Mutating an antibody Fv against a WXG100 family protein

The target is a WXG100 family type VII secretion target from Nocardiaceae.

Target sequence: MRKQMTQSRCAYRFSTLSESEAEFAVELDGLQTLATRLDGLIESIDRNVAELSAQAASVRSYWTGEAADAYTERHLAWHAAVSELTDEIFNVQARLRNAHHQYSDAVATNLRMLGRG

Starting Fv, with VH and VL each numbered sequentially: VH: EVQLVESGGGLVQPGGSLRLSCVASGFTFGYYKLNWVRQAPGKGLEWLSYILELSDRKYYADSVKGRFTISRDNAKNSMYLQMNSLRAEDTAVYYCVRKKRYFGLRIYISYFDSWGQGTLVTVSS VL: DIVMTQSPLSLPVTPGEPASISCRSSQSLYFSRNAFLDWYLQKPGQSPQLLIYLASNRASGVPDRFSGSGSGTDFTLKISRVEAEDVGVYYCMQSFDLYTFGQGTRLEIK

Predicted structure:
Amino acid sequence: MRKQMTQSRCAYRFSTLSESEAEFAVELDGLQTLATRLDGLIESIDRNVAELSAQAASVRSYWTGEAADAYTERHLAWHAAVSELTDEIFNVQARLRNAHHQYSDAVATNLRMLGRG
Amino acid sequence: EVQLVESGGGLVQPGGSLRLSCVASGFTFGYYKLNWVRQAPGKGLEWLSYILELSDRKYYADSVKGRFTISRDNAKNSMYLQMNSLRAEDTAVYYCVRKKRYFGLRIYISYFDSWGQGTLVTVSS
Amino acid sequence: DIVMTQSPLSLPVTPGEPASISCRSSQSLYFSRNAFLDWYLQKPGQSPQLLIYLASNRASGVPDRFSGSGSGTDFTLKISRVEAEDVGVYYCMQSFDLYTFGQGTRLEIK
Repeated sequence: MRKQMTQSRCAYRFSTLSESEAEFAVELDGLQTLATRLDGLIESIDRNVAELSAQAASVRSYWTGEAADAYTERHLAWHAAVSELTDEIFNVQARLRNAHHQYSDAVATNLRMLGRG
Repeated sequence: EVQLVESGGGLVQPGGSLRLSCVASGFTFGYYKLNWVRQAPGKGLEWLSYILELSDRKYYADSVKGRFTISRDNAKNSMYLQMNSLRAEDTAVYYCVRKKRYFGLRIYISYFDSWGQGTLVTVSS
Repeated sequence: DIVMTQSPLSLPVTPGEPASISCRSSQSLYFSRNAFLDWYLQKPGQSPQLLIYLASNRASGVPDRFSGSGSGTDFTLKISRVEAEDVGVYYCMQSFDLYTFGQGTRLEIK
């Protein structure tokens, strides 16, 4: 472990772990941190989409005709494109969550096979 | 009123093909992701597939991947399920299902807010 | 794939009494302060309808005698006082990674 600190500061965080177990724990924490940051991005996009869609609906309450219909078509295409982007970001998060789960399962399985439970 | 009406179910032999249709009304079709869910007689619900708003991304359950193809035609307010290489275990009622659209809601809210009445597919010799 | 396990699979209930249905997932459904677990009711001869989303939020028009709770892998749907109209099959569904339904719990009036 690169963080070779005194037992009173950092060592108790990792004092009971081997170096490879500590590296696995750090990698799992990294995956969780990335997934959490992607969640913040999804929330930001969702809020902005909701605000712009409400504004688009408000505009249509008093604006009609061919130009207004063209605006609605463009807004629909924009909404669909952004909605698809955020679906893909969510799927990336799902892959990260599944990788975290599978990695934890593989470690547990290897420990059982080696007699570590 | 939101309506989803499935059609195209029927009796088909194993190894055969069938195409299901879902016609939608009462909402702006192009704003919504759509799904197929099935229910074998006397059994539980099984999600099969969903398709994004622009038809460019499609997702499948492992049980049907490679055999079933989802598609949509937004100009016709319609979604389809092409089913090939049918097996006896594909016998079920097939539902067209709309995923909740987030309009001020979080994008990862993923529940199914409208269901059709279903169409029965029977795969039997 | 995430496996969803419901219990009991059959639930006879006396009208006016409470009912409780459990749903367990093979992995955590909790992410970003949300539990990706929904509850549906399929009444006899009908298509499924949403009851609860994100573990604990009642859908529009759902009576407040229905409540959902839980996080992680263990979830519960409660009906404080069962009524005759509550008869049907209850399904949990995970939306953490694609979608998977539980086996269903048939609620019947005895």

All structures and binding outcomes here are computed predictions, and none has been measured.

VH Ser110, in CDR-H3, makes no lasting contact with the target. What does Ser110Leu do?

Prediction: The variant ranks higher and becomes the parent for further mutation. Leu110 makes no lasting contact either, but the pose shifts: VH Arg101 gains a salt bridge to target Asp46, while VH Tyr50 and Lys99 lose their bonds to target Asp87. The leucine may act indirectly, by shaping the loop.

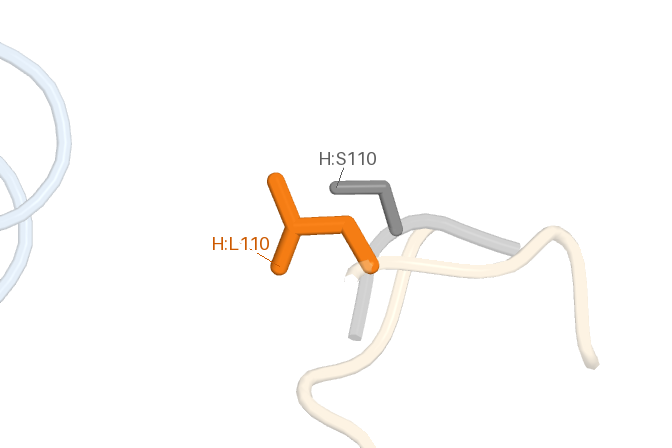
VH Ser110Leu, with no target residue close enough to draw; close-ups show old side chains in gray, new ones in orange and target residues in blue. In every panel, a dashed line is a polar contact in that particular model; the text goes by what most predictions agree on, which may be fewer bonds.

VH Ile107 rests against target Asp39, VL Gln27 against target His101 and VL Ser32 against target Gln32. How do VH Ile107His, VL Gln27Ser and VL Ser32Tyr fare together?

Prediction: They rank lower, and the parent stays. The variant cannot be placed reliably on the target, so its contacts offer no explanation.

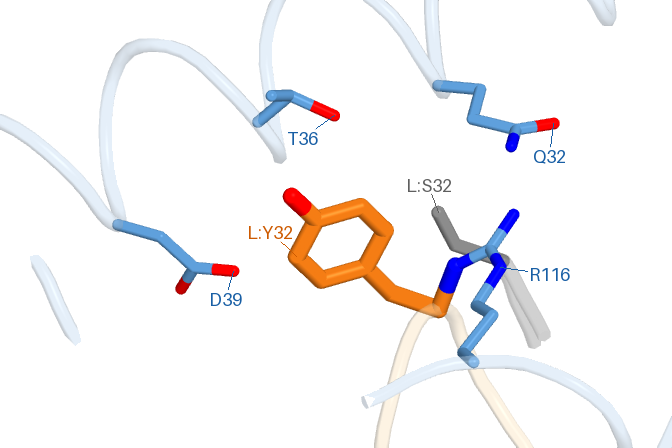
VL Ser32Tyr with target Gln32, Thr36, Asp39 and Arg116.

VH Tyr31 hydrogen-bonds to target His75 and lies against Leu76 and His79. VL Phe96 contacts target Arg97 and His101. What follows from VH Tyr31Thr with VL Phe96Tyr?

Prediction: The pair is expected to reduce affinity and is dropped. Thr31 keeps only Leu76, while Tyr96 adds a hydrogen bond to Arg97 but leaves His101. Threonine's short reach may be costly, though either mutation could be responsible.

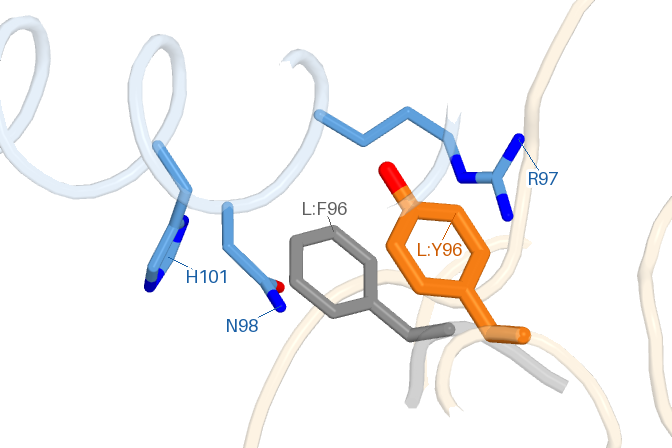
VL Phe96Tyr with target Arg97, Asn98 and His101.

VH Tyr50, in CDR-H2, only grazes target Asp87 and Asn91. What is the effect of Tyr50His?

Prediction: It ranks lower and is not kept. His50 loses touch with the target, and VH Glu53 gives up a backbone hydrogen bond to target Glu84 and comes near the like-charged Asp87. The larger ring may help position its loop.

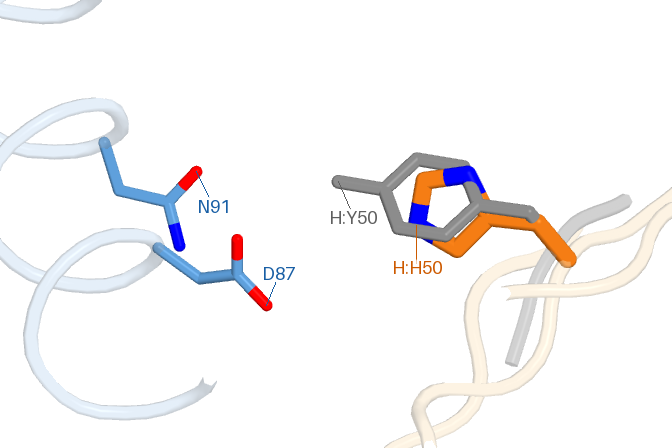
VH Tyr50His with target Asp87 and Asn91.

In CDR-L1, VL Ser32 touches target Gln32, while VL Asn34 has no regular partner. What do Ser32Ala and Asn34Arg bring?

Prediction: Together they are expected to enhance affinity, and both carry forward. Ala32 stays against Gln32 and adds a backbone hydrogen bond, and Arg34 forms a salt bridge with target Asp39. A long, positive side chain suits that acid, although the credit cannot be divided.

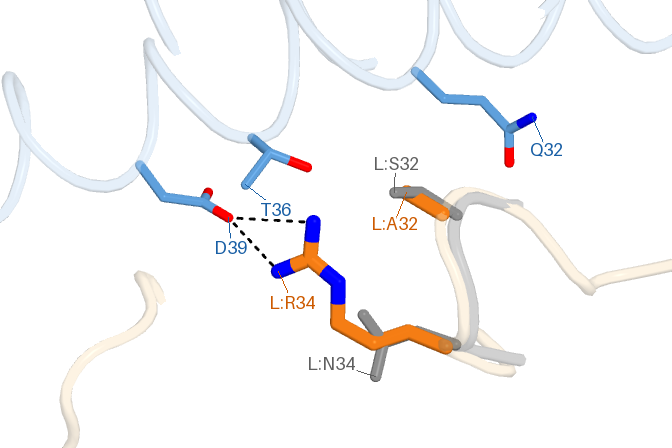
VL Ser32Ala and Asn34Arg with target Gln32, Thr36 and Asp39.

VL Phe31 nestles among target Gln32, Ala35, Leu96, Arg97 and His100, and VL Arg34 pairs with target Asp39. What happens with Phe31Lys and Arg34Leu?

Prediction: The variant ranks far lower, with no dependable binding position, and is discarded. Lysine would bring positive charge near Arg97, and leucine cannot form the salt bridge, so both plausibly hurt.

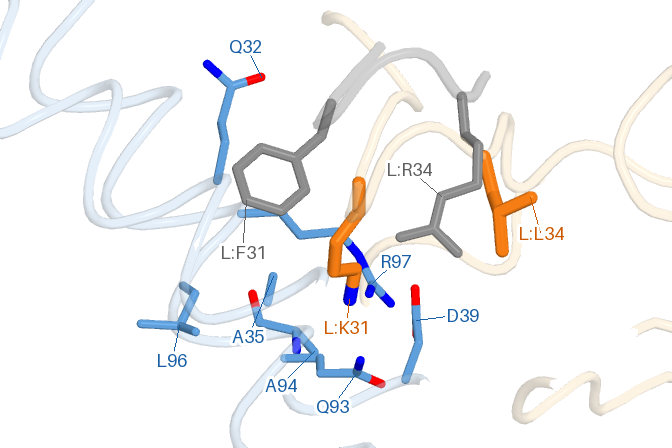
VL Phe31Lys and Arg34Leu, overlaid on the parent's pose, with target residues including Ala35, Asp39, Leu96 and Arg97.

VH Gly30, in CDR-H1, has no consistent target contact. How does Gly30Asp compare?

Prediction: It ranks about the same, so the parent stays. Asp30 merely brushes target Leu76 and Ala80, probably too peripheral a place for its charge to matter.

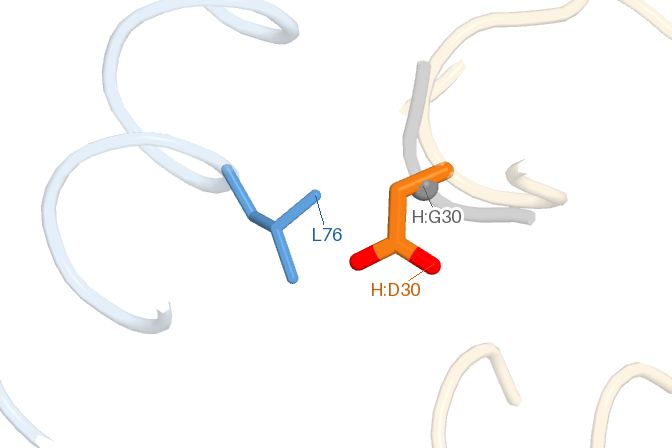
VH Gly30Asp with target Leu76.

VH Thr28 skims target Leu76, and VH Leu52 sits against target Asp87. What comes of Thr28Ile with Leu52Tyr?

Prediction: Affinity is expected to fall, and neither is kept. Ile28 is out of contact. Tyr52 hydrogen-bonds to target Asn91, but VH Tyr59 loses its own bond there, and VH Lys33 loses one to target Ser83. The bulky ring may displace its neighbors.

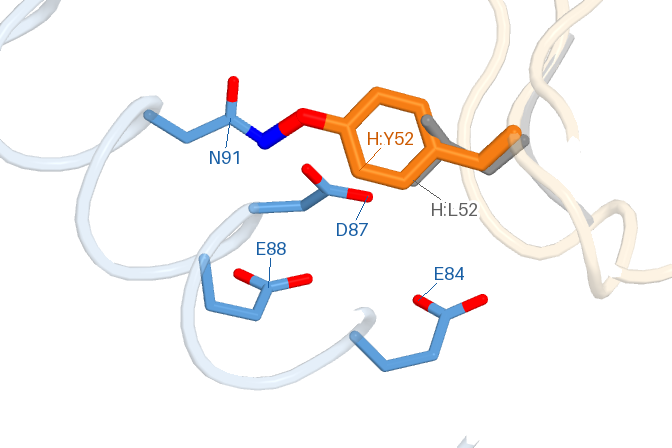
VH Leu52Tyr, with the parent overlaid on the new pose, beside target Glu84, Asp87, Glu88 and Asn91.

VH Leu52 contacts target Asp87, and VL Ala32 touches target Gln32 and bonds to it through the backbone. Where do VH Leu52Thr and VL Ala32Thr rank?

Prediction: The variant ranks lower and is set aside. Thr52 hardly reaches Asp87, and Thr32 loses the backbone hydrogen bond. A branched side chain may fit poorly beside Gln32, but the two effects are not separated.

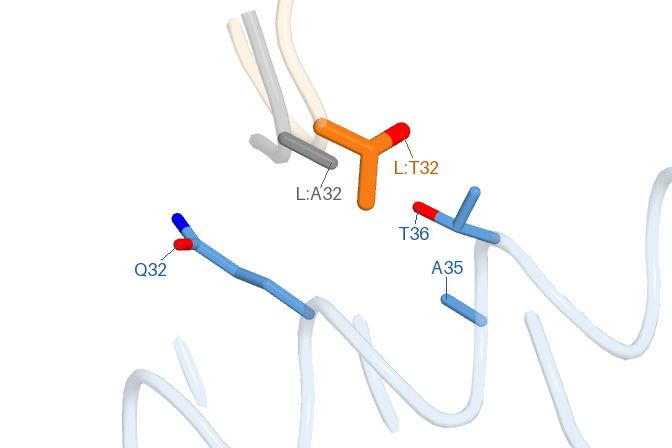
VL Ala32Thr with target Gln32, Ala35 and Thr36.

In CDR-H2, VH Leu52 meets target Asp87, VH Glu53 hydrogen-bonds to target Ser83, and VH Asp56 lies near the like-charged target Glu84. What do Leu52Thr, Glu53Pro and Asp56Ala do together?

Prediction: This variant ranks higher and becomes the parent. Thr52 and the Ala56 backbone hydrogen-bond to Glu84, while Pro53 fits against Ser83 and Glu84. Removing negative charge opposite an acidic helix probably relieves repulsion, and proline may steady the loop. Thr52 also appeared in the previous variant, so its value may depend on its companions.

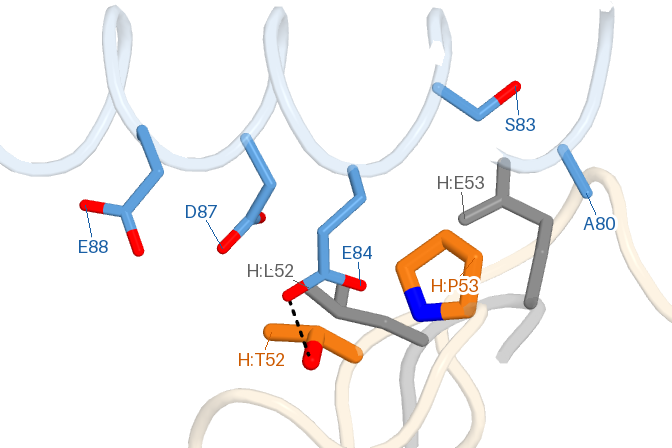
VH Glu53Pro and Leu52Thr with target Ala80, Ser83, Glu84, Asp87 and Glu88.

VL Phe96, in CDR-L3, lies against target Arg97, Asn98 and His101, with a backbone hydrogen bond to Arg97. What does Phe96Gly do?

Prediction: It is expected to reduce affinity sharply, and Phe96 stays. Gly96 retains only the backbone bond. Because this mutation stands alone, it is good evidence that the ring's packing matters, though glycine may also loosen the loop.

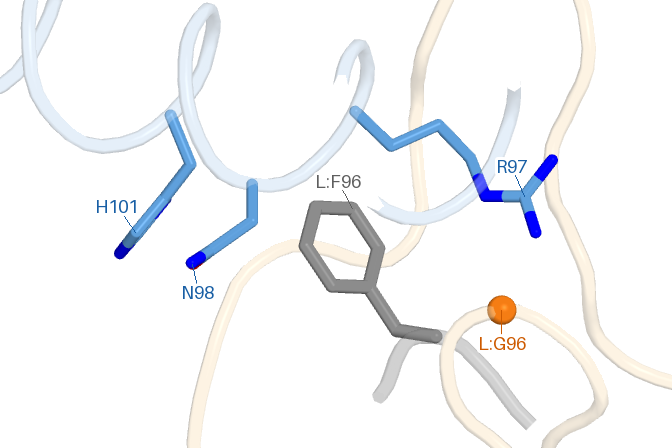
VL Phe96Gly with target Arg97, Asn98 and His101.

VH Leu54 covers target Ala80, Ala81 and Glu84. VH Tyr108 contacts target Ile42, Glu43 and Phe90 and hydrogen-bonds to Asp46. VL Phe31 occupies the patch around target Ala35 and Leu96. How do VH Leu54Asp, VH Tyr108Arg and VL Phe31Asn fare?

Prediction: They rank far lower and are dropped. In a different pose, Asp54 leaves the target, Arg108 forms a salt bridge with target Asp87, and Asn31 hydrogen-bonds to target Gln93. These polar contacts apparently cannot replace so much hydrophobic packing.

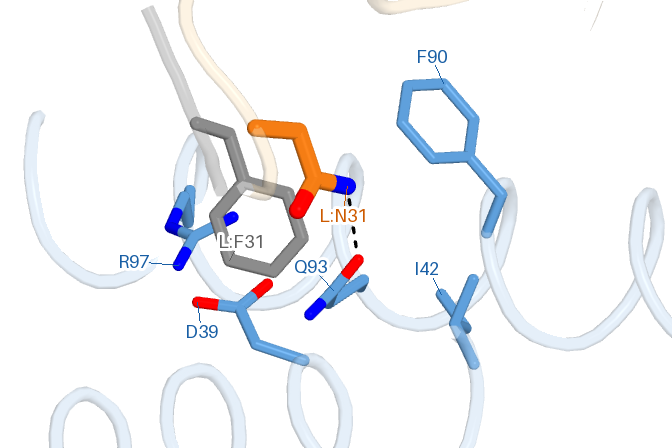
VL Phe31Asn, with the parent overlaid on the new pose, beside target Asp39, Ile42, Phe90, Gln93 and Arg97.

VH Ser55 lightly touches target Glu84, while VL Phe31 reaches target Leu31, Gln32, Ala35, Leu96, Arg97 and His100. What follows from VH Ser55Gln with VL Phe31His?

Prediction: The pair ranks lower, leaving the parent unchanged. Gln55 remains marginal. His31 keeps its polar partners but loses Leu31, Ala35 and Leu96, suggesting that a smaller, more polar ring serves this patch less well.

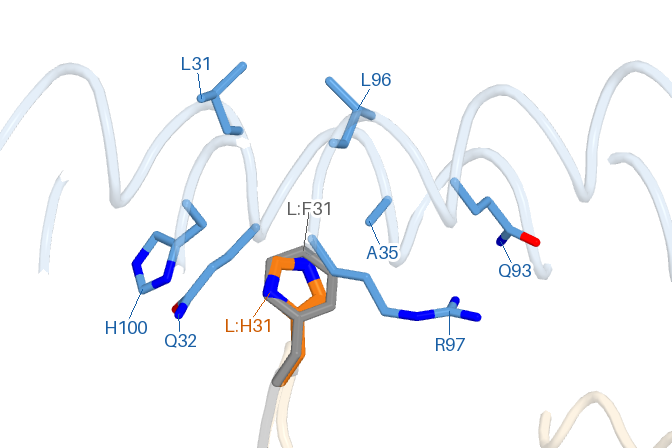
VL Phe31His with target residues including Leu31, Ala35, Leu96, Arg97 and His100.

VH Arg101 forms a salt bridge with target Asp46 and lies along Thr86 and Phe90. VL Phe31 again starts in its patch by target Leu96. What do VH Arg101Ser and VL Phe31Asp produce?

Prediction: A large drop in affinity is expected, and neither carries forward. Ser101 falls out of contact, and Asp31 touches only target Arg97. Losing both the charge pair and the aromatic packing probably accounts for it.

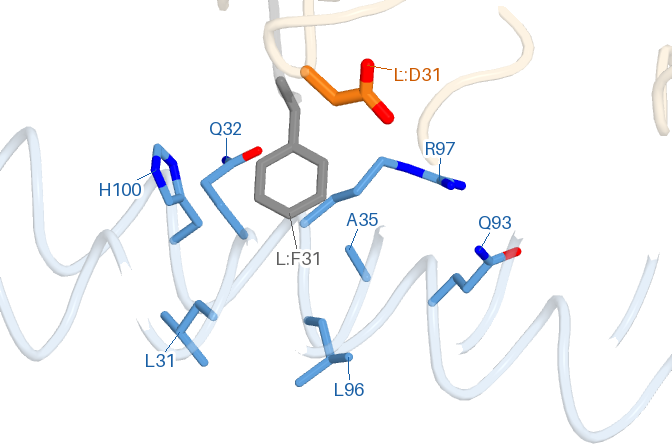
VL Phe31Asp with target residues including Leu31, Ala35, Leu96, Arg97 and His100.

VL Phe36 rests against target Arg97, as does VL Phe96, which also meets Asn98 and His101. What happens with Phe36Lys and Phe96Tyr?

Prediction: The variant ranks lower and is not adopted. Tyr96 adds a hydrogen bond to the Arg97 backbone but leaves Asn98. Lys36 puts positive charge beside Arg97, making repulsion a likely cause.

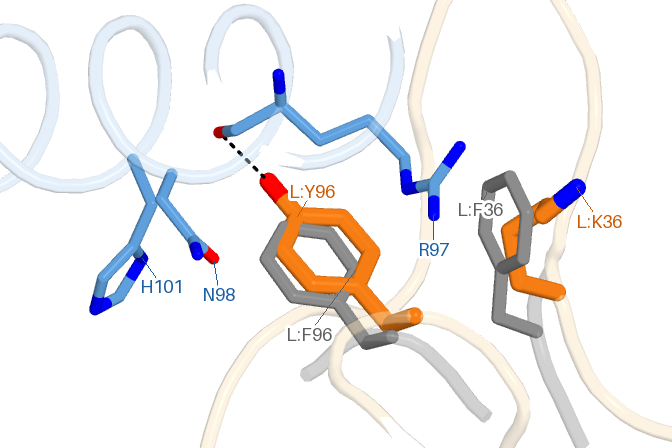
VL Phe96Tyr and Phe36Lys with target Arg97, Asn98 and His101.

In CDR-H1, VH Thr28 grazes target Leu76, and VH Lys33 forms a salt bridge with target Asp87. How do Thr28His and Lys33Gln compare with the parent?

Prediction: They rank higher, and both are kept. His28 still only grazes Leu76, while Gln33 hydrogen-bonds to Asp87. The contacts do not explain the gain, though a neutral amide may cost less to bury than a charged lysine.

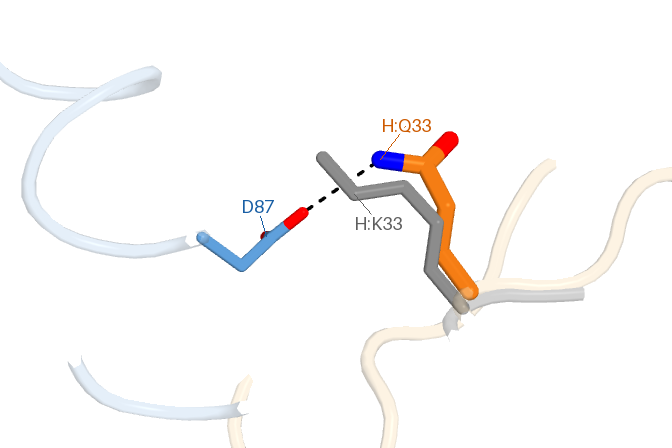
VH Lys33Gln with target Asp87.

VL Phe96 still contacts target Arg97, Asn98 and His101. What does Phe96Tyr do alone?

Prediction: The ranking is essentially unchanged, so Phe96 remains. Tyr96 again gains a bond to the Arg97 backbone and loses Asn98. Either ring seems adequate, which suggests that the earlier Tyr96 variants suffered from VH Tyr31Thr and VL Phe36Lys, although their parents differed.

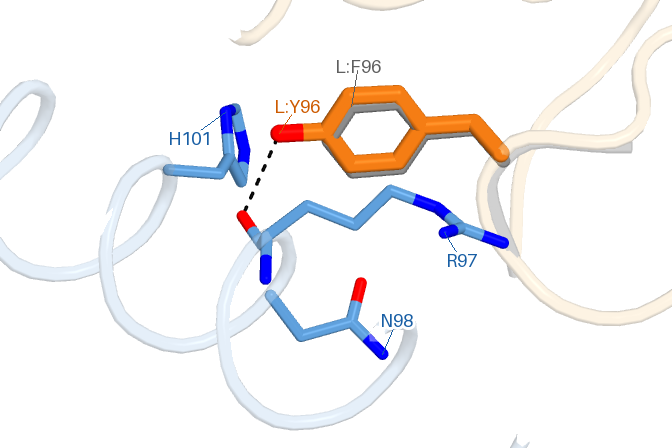
VL Phe96Tyr with target Arg97, Asn98 and His101.

The best design carries VH Thr28His, Lys33Gln, Leu52Thr, Glu53Pro, Asp56Ala and Ser110Leu, plus VL Ser32Ala and Asn34Arg. It ranks far higher than the start, and its interface is predicted with confidence.

Final sequence: VH: EVQLVESGGGLVQPGGSLRLSCVASGFHFGYYQLNWVRQAPGKGLEWLSYITPLSARKYYADSVKGRFTISRDNAKNSMYLQMNSLRAEDTAVYYCVRKKRYFGLRIYILYFDSWGQGTLVTVSS VL: DIVMTQSPLSLPVTPGEPASISCRSSQSLYFARRAFLDWYLQKPGQSPQLLIYLASNRASGVPDRFSGSGSGTDFTLKISRVEAEDVGVYYCMQSFDLYTFGQGTRLEIK

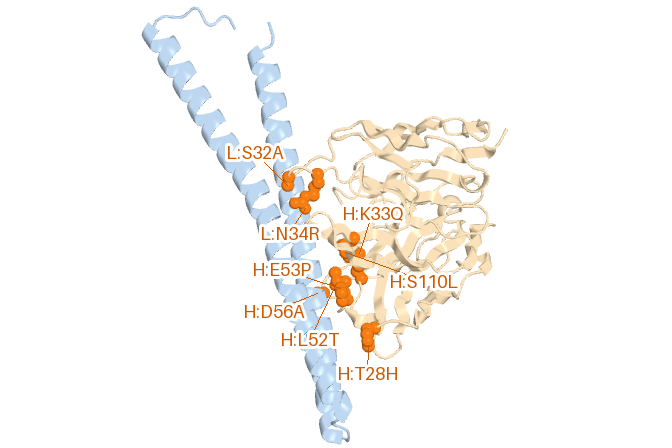
The final complex, with the target pale blue, the binder pale orange and side chains that differ from the start as orange spheres.

Against this target, the predictions favor aromatic rings around target Arg97: phenylalanine at VL 31 and 36, and phenylalanine or tyrosine at VL 96. They favor arginine at VL 34 and VH 101, opposite target Asp39 and Asp46, and a small alanine at VL 32. Facing acidic target Glu84 and Asp87, they favor neutral residues such as VH Gln33, Thr52, Pro53 and Ala56. The preferred design also keeps VH Tyr31, Tyr50, Leu54 and Tyr108 and adds VH Leu110, which ends up against target Phe90.

Most of these preferences rest on combined mutations; only those at VH 50, VH 110 and VL 96 were isolated. With that caution, the predictions argue against acids near target Glu84, lysine beside target Arg97, and replacing well-packed hydrophobic side chains with small or polar ones.